A nanobody against a plasmid stabilization protein

A surface that mixes charged and oily side chains poses a double problem. A binder has to cover the nonpolar groups while finding partners for the polar ones that it takes away from water. The site considered here, on a plasmid stabilization protein from Planctomycetia, is such a surface: a short strand and neighboring helices, with glutamates and arginines among leucines and a phenylalanine.

The target sequence is: MKPTTLHEDAEAELCQALEYYAGQRPGLDGEFRREFEEALKRIRENPLTYAVEDDDGVRYCPLRRFPYTLVYVDLNDCVWVAAMAHQHRRPRYWAIRRPSV

The starting nanobody is: QVQLVESGGGSVQAGGSLRLSCVASGDTLSTYAVGWFRQAPGKEREGVAALSARIGMTYYADSVKGRFTVSLDNAKNTVYLQMNSLKPEDTALYYCAAAGPGRYPGLWEDDYDYWGQGTQVTVSA

Co-folded model of the target and the binder:
């Protein structure tokens, strides 16, 4: 099973989401984290689960209970997560992001 | 490439404490995801705790939350696992593991590239 790798801005978005939910209700950040991890597991086990929506190989894995989507690409050596995108962000705001060398 | 060497294992009575250390050489751990895993006899290896200093996240298996603490000392290039309130079911061979930048500090062993040899922890009833 190939590893998952997050863009540094996707990591920042994940951390911001966790901080936000920790401030809303005790334990809510844990619920968000579990859904994020379940989504990561789904795309690790079968990267083709979600169809390519655009012409650039990008796929979208939405969370169930939270208004976030994992934006990812299935690369040869890893599943690369470009964004942890909140549904209210501008479409394709992550599009400039590139995998590390 | 990074090499990892664990130490600090041993035997302790239930309710006791131990502190495991994992010294890294060959590269600095500050940009790595670092994790502790354990394997009890006859069981699959499971994730215990992980951290990434770069993004300020720590992560714990439910079975150890509130009892174990993972930390990193950048100056010594050493990651620690402080284990308090130990139980017989914590008995296992404990491994330190590291993964390069961008890896989520989760408890999935497949995401970790570098592994130590392990240190034995035995907790008596």
């Amino acid at each position: 099973m190939k590893p998952t790798t997050l863009h540094e801005d996707a990591e920042a978005e994940l951390c911001q989401a966790l901080e936000y939910y920790a401030g809303q209700r005790p334990g809510l950040d844990g619920e968000f984290r579990r859904e994020f991890e379940e989504a990561l597991k789904r795309i690790r086990e079968n990267p083709l689960t979600y169809a390519v929506e655009d012409d650039d190989g990008v796929r979208y894995c939405p969370l169930r209970r939270f208004p976030y989507t994992l934006v990812y690409v299935d690369l040869n050596d890893c599943v690369w997560v470009a964004a942890m995108a909140h549904q209210h962000r501008r479409p394709r705001y992550w599009a400039i992001r590139r995998p590390s060398v | 490439q990074v090499q990892l060497v664990e130490s600090g294992g041993g035997s302790v009575q239930a309710g006791g404490s131990l502190r495991l250390s994992c010294v890294a050489s060959g590269d600095t751990l500050s940009t790595y995801a670092v994790g502790w895993f354990r394997q009890a006899p006859g069981k699959e290896r499971e994730g215990v705790a992980a951290l990434s200093a770069r993004i300020g996240m720590t992560y714990y298996a439910d079975s150890v939350k509130g009892r174990f603490t993972v930390s990193l000392d950048n100056a010594k290039n050493t990651v620690y696992l402080q284990m308090n309130s130990l139980k017989p079911e914590d008995t296992a061979l404990y491994y330190c593991a590291a993964a390069g930048p961008g890896r989520y500090p989760g408890l999935w062993e497949d995401d970790y590239d570098y592994w130590g040899q392990g240190t034995q922890v035995t907790v008596s009833a």

Residues are numbered sequentially along each chain, with no antibody numbering scheme. All structures and binding outcomes here are computed, and none rests on a measurement.

At the start, the binder's CDR2 loop lies against the helices, with R54 paired to target E11 and I55 and M57 covering C15. In CDR3, binder G102 hydrogen-bonds to the backbone of target L6, Y104 and W108 cover target L40, and D111 pairs with target R44.

The first step, G102E in CDR3, is predicted to destabilize the complex. The glutamate keeps the backbone hydrogen bond to target L6 and adds one to target S100. Binder Y104 gains contacts with the strand, while R103 loses its bond to target T5. These changes do not clearly explain the result, and glycine stays.

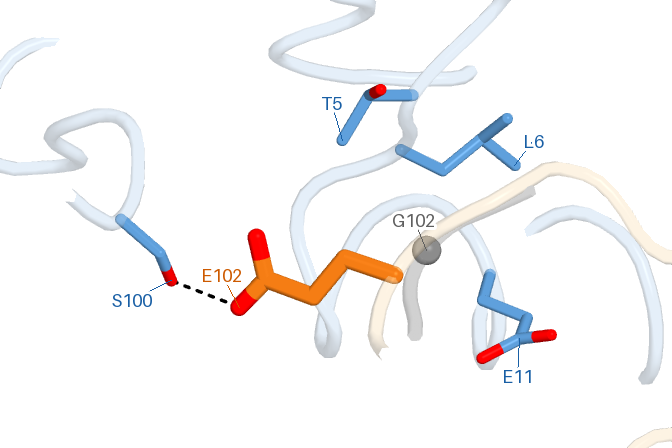
G102E near target T5, L6, E11 and S100, with the old side chain gray, the new one orange and target residues blue. In every panel, a dashed line is a polar contact in that particular model; the text goes by what most predictions agree on, which may be fewer bonds.

In the D111Y variant, predicted recognition is far poorer than in the best design so far, still the starting one. The aspartate rests against target P3, hydrogen-bonds to T4 and forms a salt bridge with R44. Tyrosine is bulky and uncharged, so it probably cannot fill this role, and the variant has no reliable modelled placement.

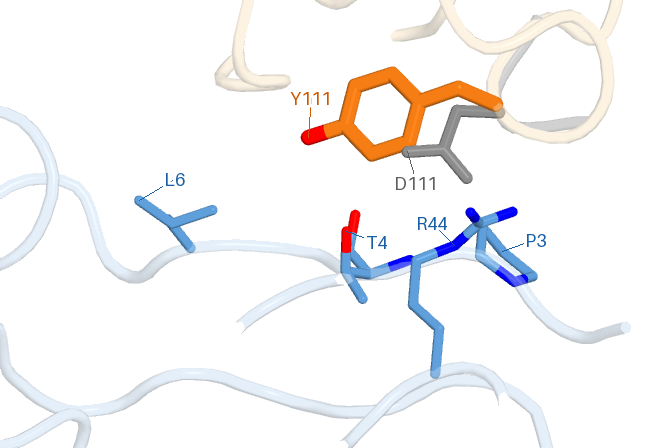
D111Y laid onto the earlier design's pose, with target P3, T4, L6 and R44.

With I55Q in CDR2, the binder is predicted to outbind the best design so far. Glutamine keeps isoleucine's contacts with target E11 and C15 and also reaches A12. Binder S52 now hydrogen-bonds to E11, and R54 engages E8 and the L6 backbone, although T58, Y59 and R103 give up contacts. An unbranched, polar side chain may let the loop settle better around the glutamates. I55Q is carried forward.

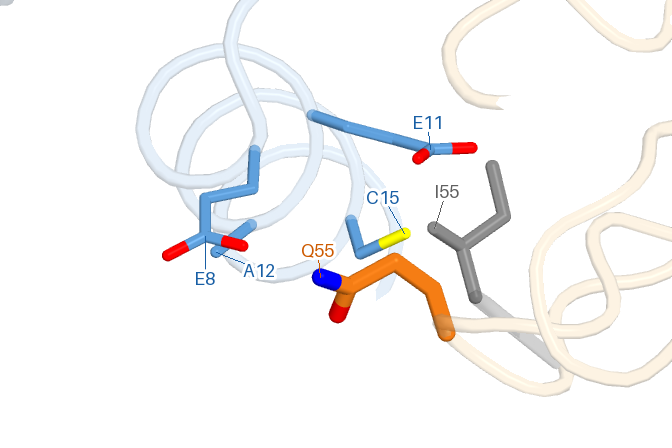
I55Q with target E8, E11, A12 and C15.

With R103H in CDR3, computed binding is weaker than for the best design so far. Histidine still lies against target P3 and adds contact with T5, while binder M57 loses target L18. The local contacts offer little explanation, and arginine is retained.

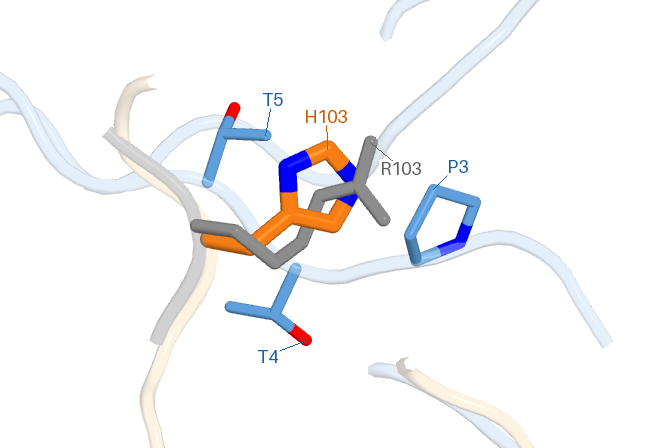
R103H with target P3, T4 and T5.

S52K in CDR2 is expected to destabilize the complex greatly. Lysine replaces serine's hydrogen bond to target E11 with a salt bridge, but binder R54 loses its packing against E8 and E11 and its bond to the L6 backbone. Regained contacts at binder T58 and Y59 do not compensate. The long cation probably competes with R54, so a new charge pair can cost more than it brings.

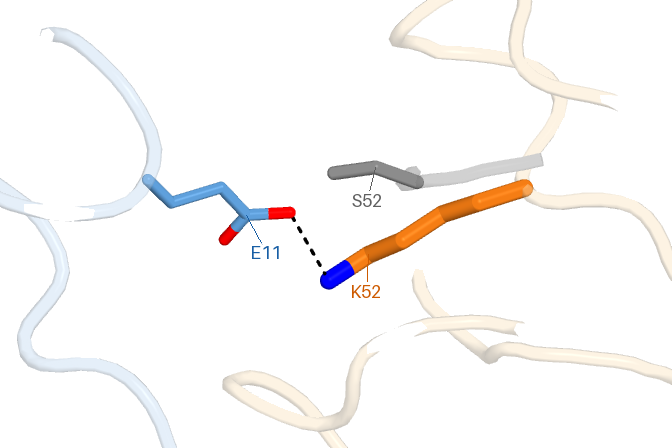
S52K with target E11.

In the G102V variant, modelled recognition is far poorer. The backbone bond to target L6 survives and binder R54 gains a salt bridge with E8. However, R54 loses the L6 backbone, Q55 loses target A12, and Y104 loses a backbone bond to target T4. Since glutamate also fares worse here, the loop may need glycine's small size or flexibility beside the strand.

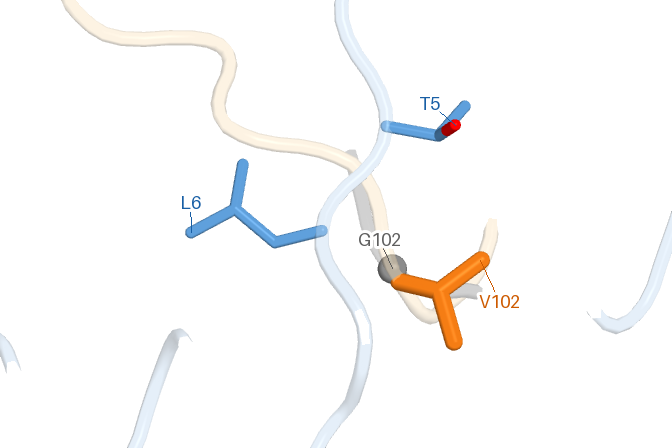
G102V with target T5 and L6.

With A53G and M57S together in CDR2, the binder is expected to outbind the best design so far. Position 53 has no lasting target contact in either form. Methionine at 57 covers target C15 and L18, whereas serine only grazes C15. Less contact does not explain a gain, though smaller residues may ease the loop's fit. Neither substitution can be credited alone, and both join I55Q.

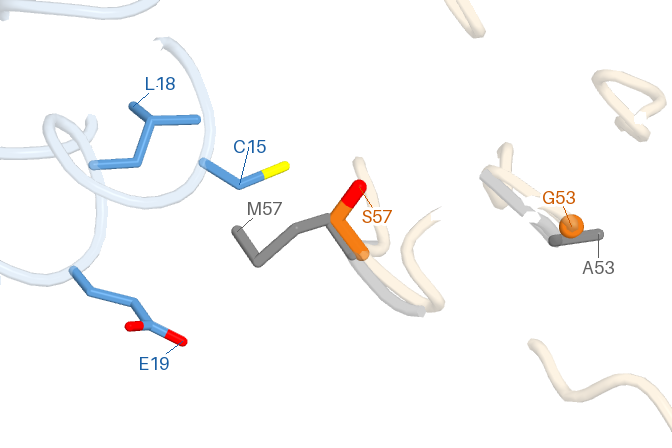
M57S and A53G with target C15, L18 and E19.

With D111G in place, predicted binding is far weaker, and the complex cannot be modelled with confidence. Glycine removes the carboxylate that pairs with target R44. Because a large and a tiny replacement both fare badly, the missing charge is a likelier cause than crowding.

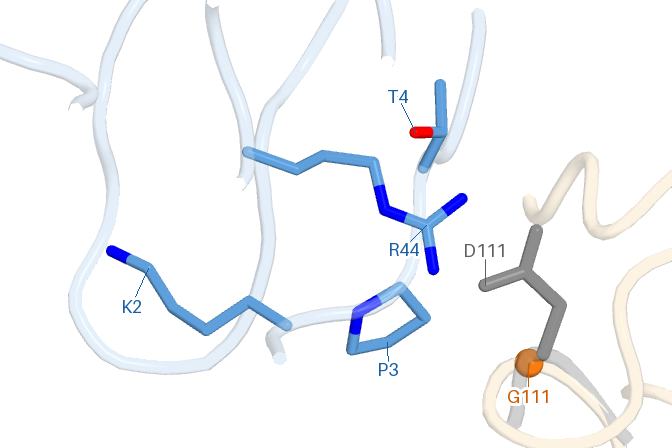
D111G laid onto the earlier design's pose, with target K2, P3, T4 and R44.

Combining S57D in CDR2 with P101Y in CDR3 is computed to destabilize the complex severely. The original serine and proline only brush target C15 and T5, respectively, and the variant's placement is uncertain. Aspartate may be unwelcome near the target's glutamates, or losing proline may reshape CDR3, but the pair cannot separate these effects.

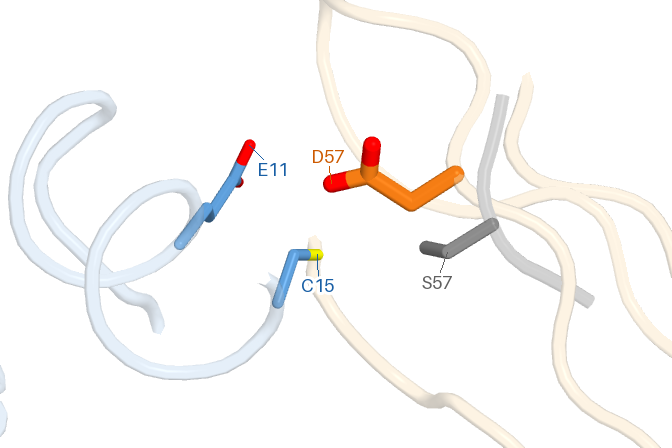
S57D with target E11 and C15.

In the variant with S52L and R103P, predicted recognition is far poorer. No dependable arrangement emerges. Leucine cannot make serine's hydrogen bond to target E11, and proline replaces the arginine lying against P3 while constraining the backbone beside the strand. Either change could be responsible.

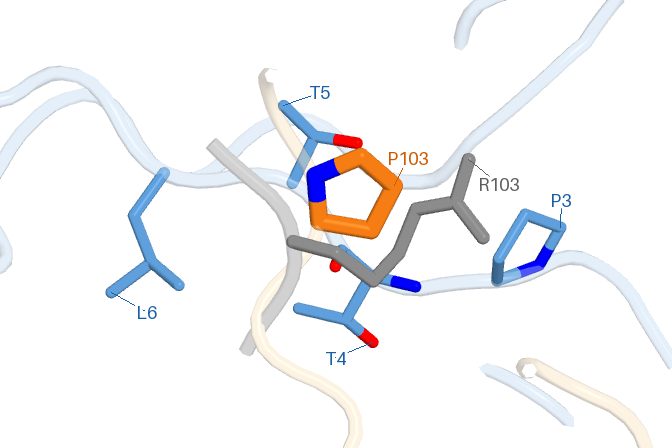
R103P laid onto the earlier design's pose, with target P3, T4, T5 and L6.

With Q55R in CDR2 and W108D in CDR3, the binder is predicted to fall far short of the best design so far. Arginine preserves glutamine's contacts with target E11, A12 and C15. Aspartate trades tryptophan's packing against target E37 and R44 for a salt bridge with R44. Loss of the broad ring is a plausible cause, although neither substitution is tested alone.

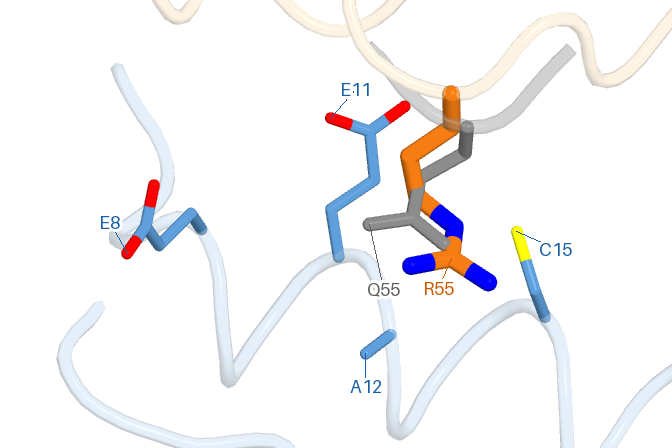
Q55R with target E8, E11, A12 and C15.

With V34L in CDR1, computed binding is about the same as for the best design so far. Neither side chain makes sustained contact with the target, which fits a neutral result, although binder D111 gains a hydrogen bond to the T4 backbone. The substitution is not kept.

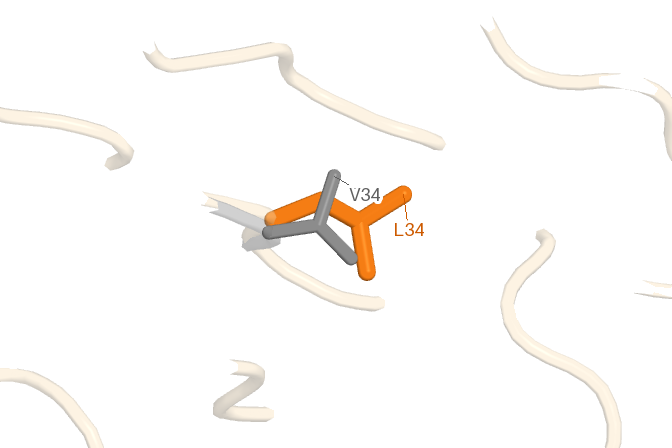
V34L, with no target residue close enough to be drawn.

Y104F with D111E, both in CDR3, is predicted to destabilize the complex greatly, leaving its geometry unresolved. The tyrosine nestles among target T4, L6, L14, F36, E37 and L40, bonding to the T4 backbone and to E37. Phenylalanine lacks the hydroxyl suited to E37, and glutamate lengthens the acid that pairs with R44. At least one of these conservative changes seems to disturb a precise fit.

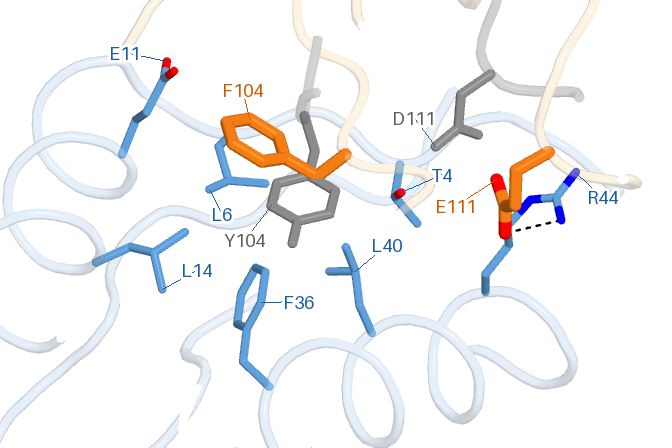
Y104F and D111E with target T4, L6, L14, F36, L40 and R44.

In the R103Q variant, expected recognition is far poorer. Where arginine lies against target P3, glutamine only skims P3, T4 and T5, and binder W108 loses contact with R44. Taken with the histidine result, this suggests that arginine's reach or charge helps seat CDR3.

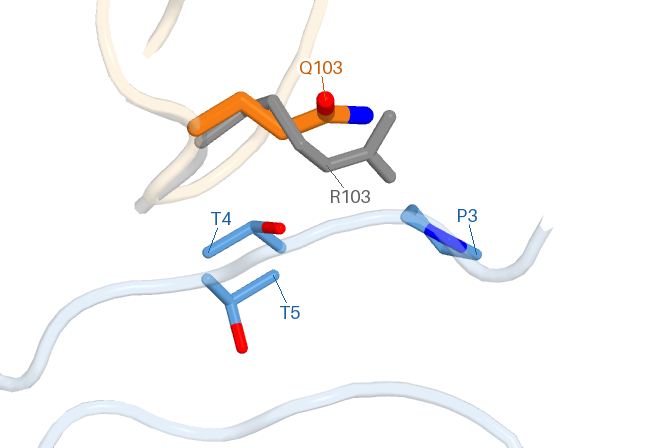
R103Q with target P3, T4 and T5.

With P105F in CDR3, the binder is predicted to outbind the best design so far. Proline scarcely meets target E11, whereas phenylalanine settles against C15 and R33. Binder S57 now rests on C15, and Y59 packs against and hydrogen-bonds to target E37. The ring probably fills unused space, presenting a flat face to the cysteine and arginine. P105F is carried forward.

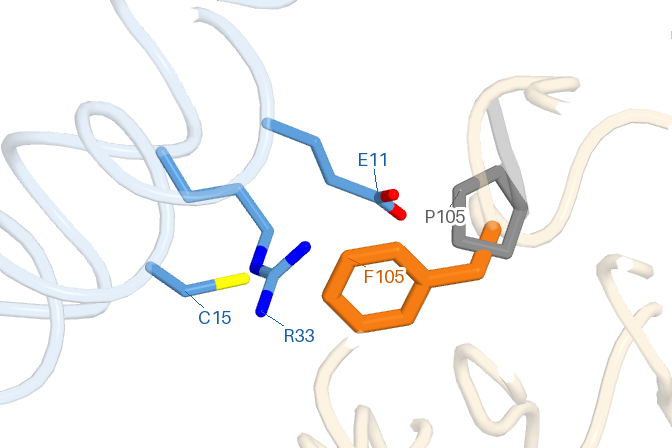
P105F with target E11, C15 and R33.

With Q55G and the reversion F105P in place, modelled binding is far weaker, and no trustworthy placement is found. The pair removes glutamine's contacts with target E11, A12 and C15 and the ring's contacts with C15 and R33. Proline at 105 is compatible with a defined complex in earlier designs, so losing the side chain at 55 probably adds to the damage.

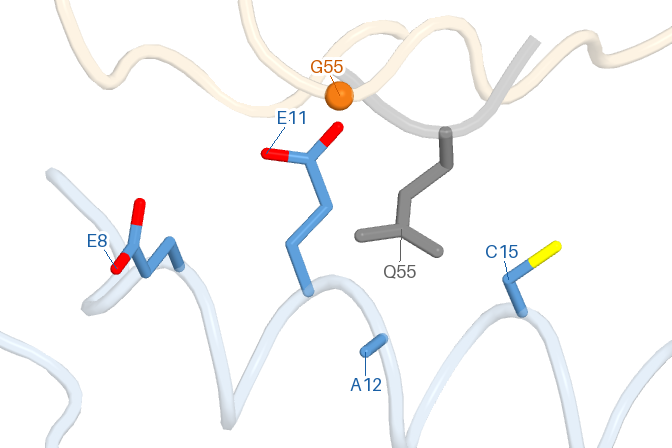
Q55G with target E8, E11, A12 and C15.

G102V with R103K is expected to destabilize the complex greatly. Valine keeps the backbone bond to target L6 and adds packing there. Lysine lies against T5 but lacks arginine's contact with P3 and hydrogen bond to T5. As with G102V alone, binder R54 gains a salt bridge with E8 but loses the L6 backbone, and Y104 loses its backbone bond to T4, here along with its packing. Valine could account for the outcome, leaving lysine's share unknown.

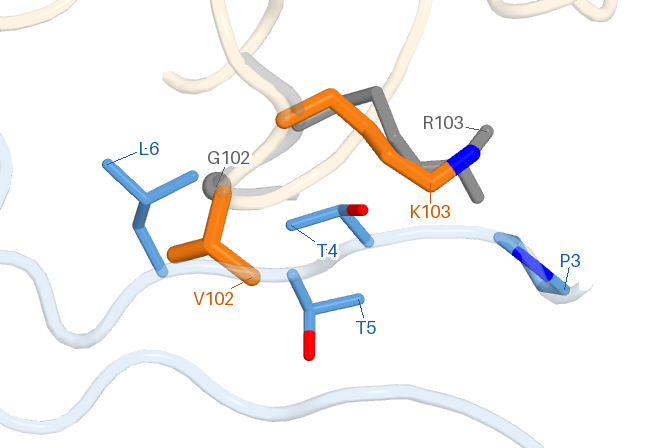
R103K and G102V with target P3, T4, T5 and L6.

The best design overall carries A53G, I55Q, M57S and P105F. It is predicted to bind far better than the start, with a confidently modelled interface.

Its sequence is: QVQLVESGGGSVQAGGSLRLSCVASGDTLSTYAVGWFRQAPGKEREGVAALSGRQGSTYYADSVKGRFTVSLDNAKNTVYLQMNSLKPEDTALYYCAAAGPGRYFGLWEDDYDYWGQGTQVTVSA

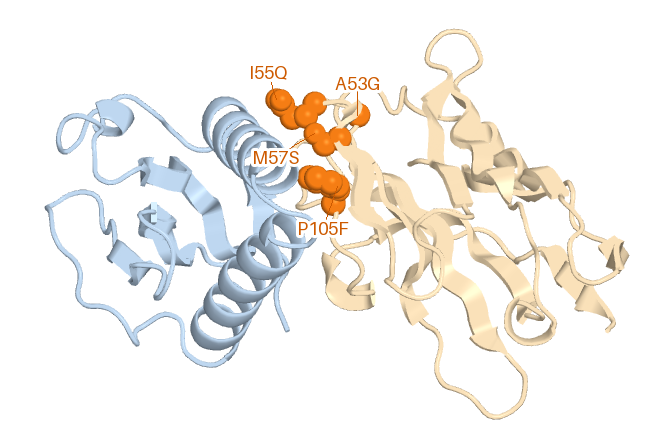
The whole final complex, with the target pale blue, the binder pale orange and side chains that differ from the start as orange spheres.

Along the target's strand, the predictions favor a binder that pairs backbone with backbone at T4 and L6. This calls for glycine at binder position 102 and arginine at 103, against target P3 and T5. Beside them, aspartate at 111 supplies the negative charge for target R44.

Across the helices, the predictions favor aromatic rings. Binder Y104 covers target L6, L14, F36 and L40 while hydrogen-bonding to R33 and E37. Binder W108 spans target E37, L40, K41 and R44, F105 covers C15 and R33, and Y59 meets R33 and E37. Around target E11, the preferred set is a small hydroxyl at binder 52, arginine at 54 and glutamine at 55, with the small residues at 53 and 57 supported only as a pair.

The changes to avoid are a side chain at binder 102, a shorter replacement for R103, loss of the acid at 111 and a long cation at 52. On this target, an added salt bridge does not improve predicted binding when it comes at the expense of established packing and backbone hydrogen bonds.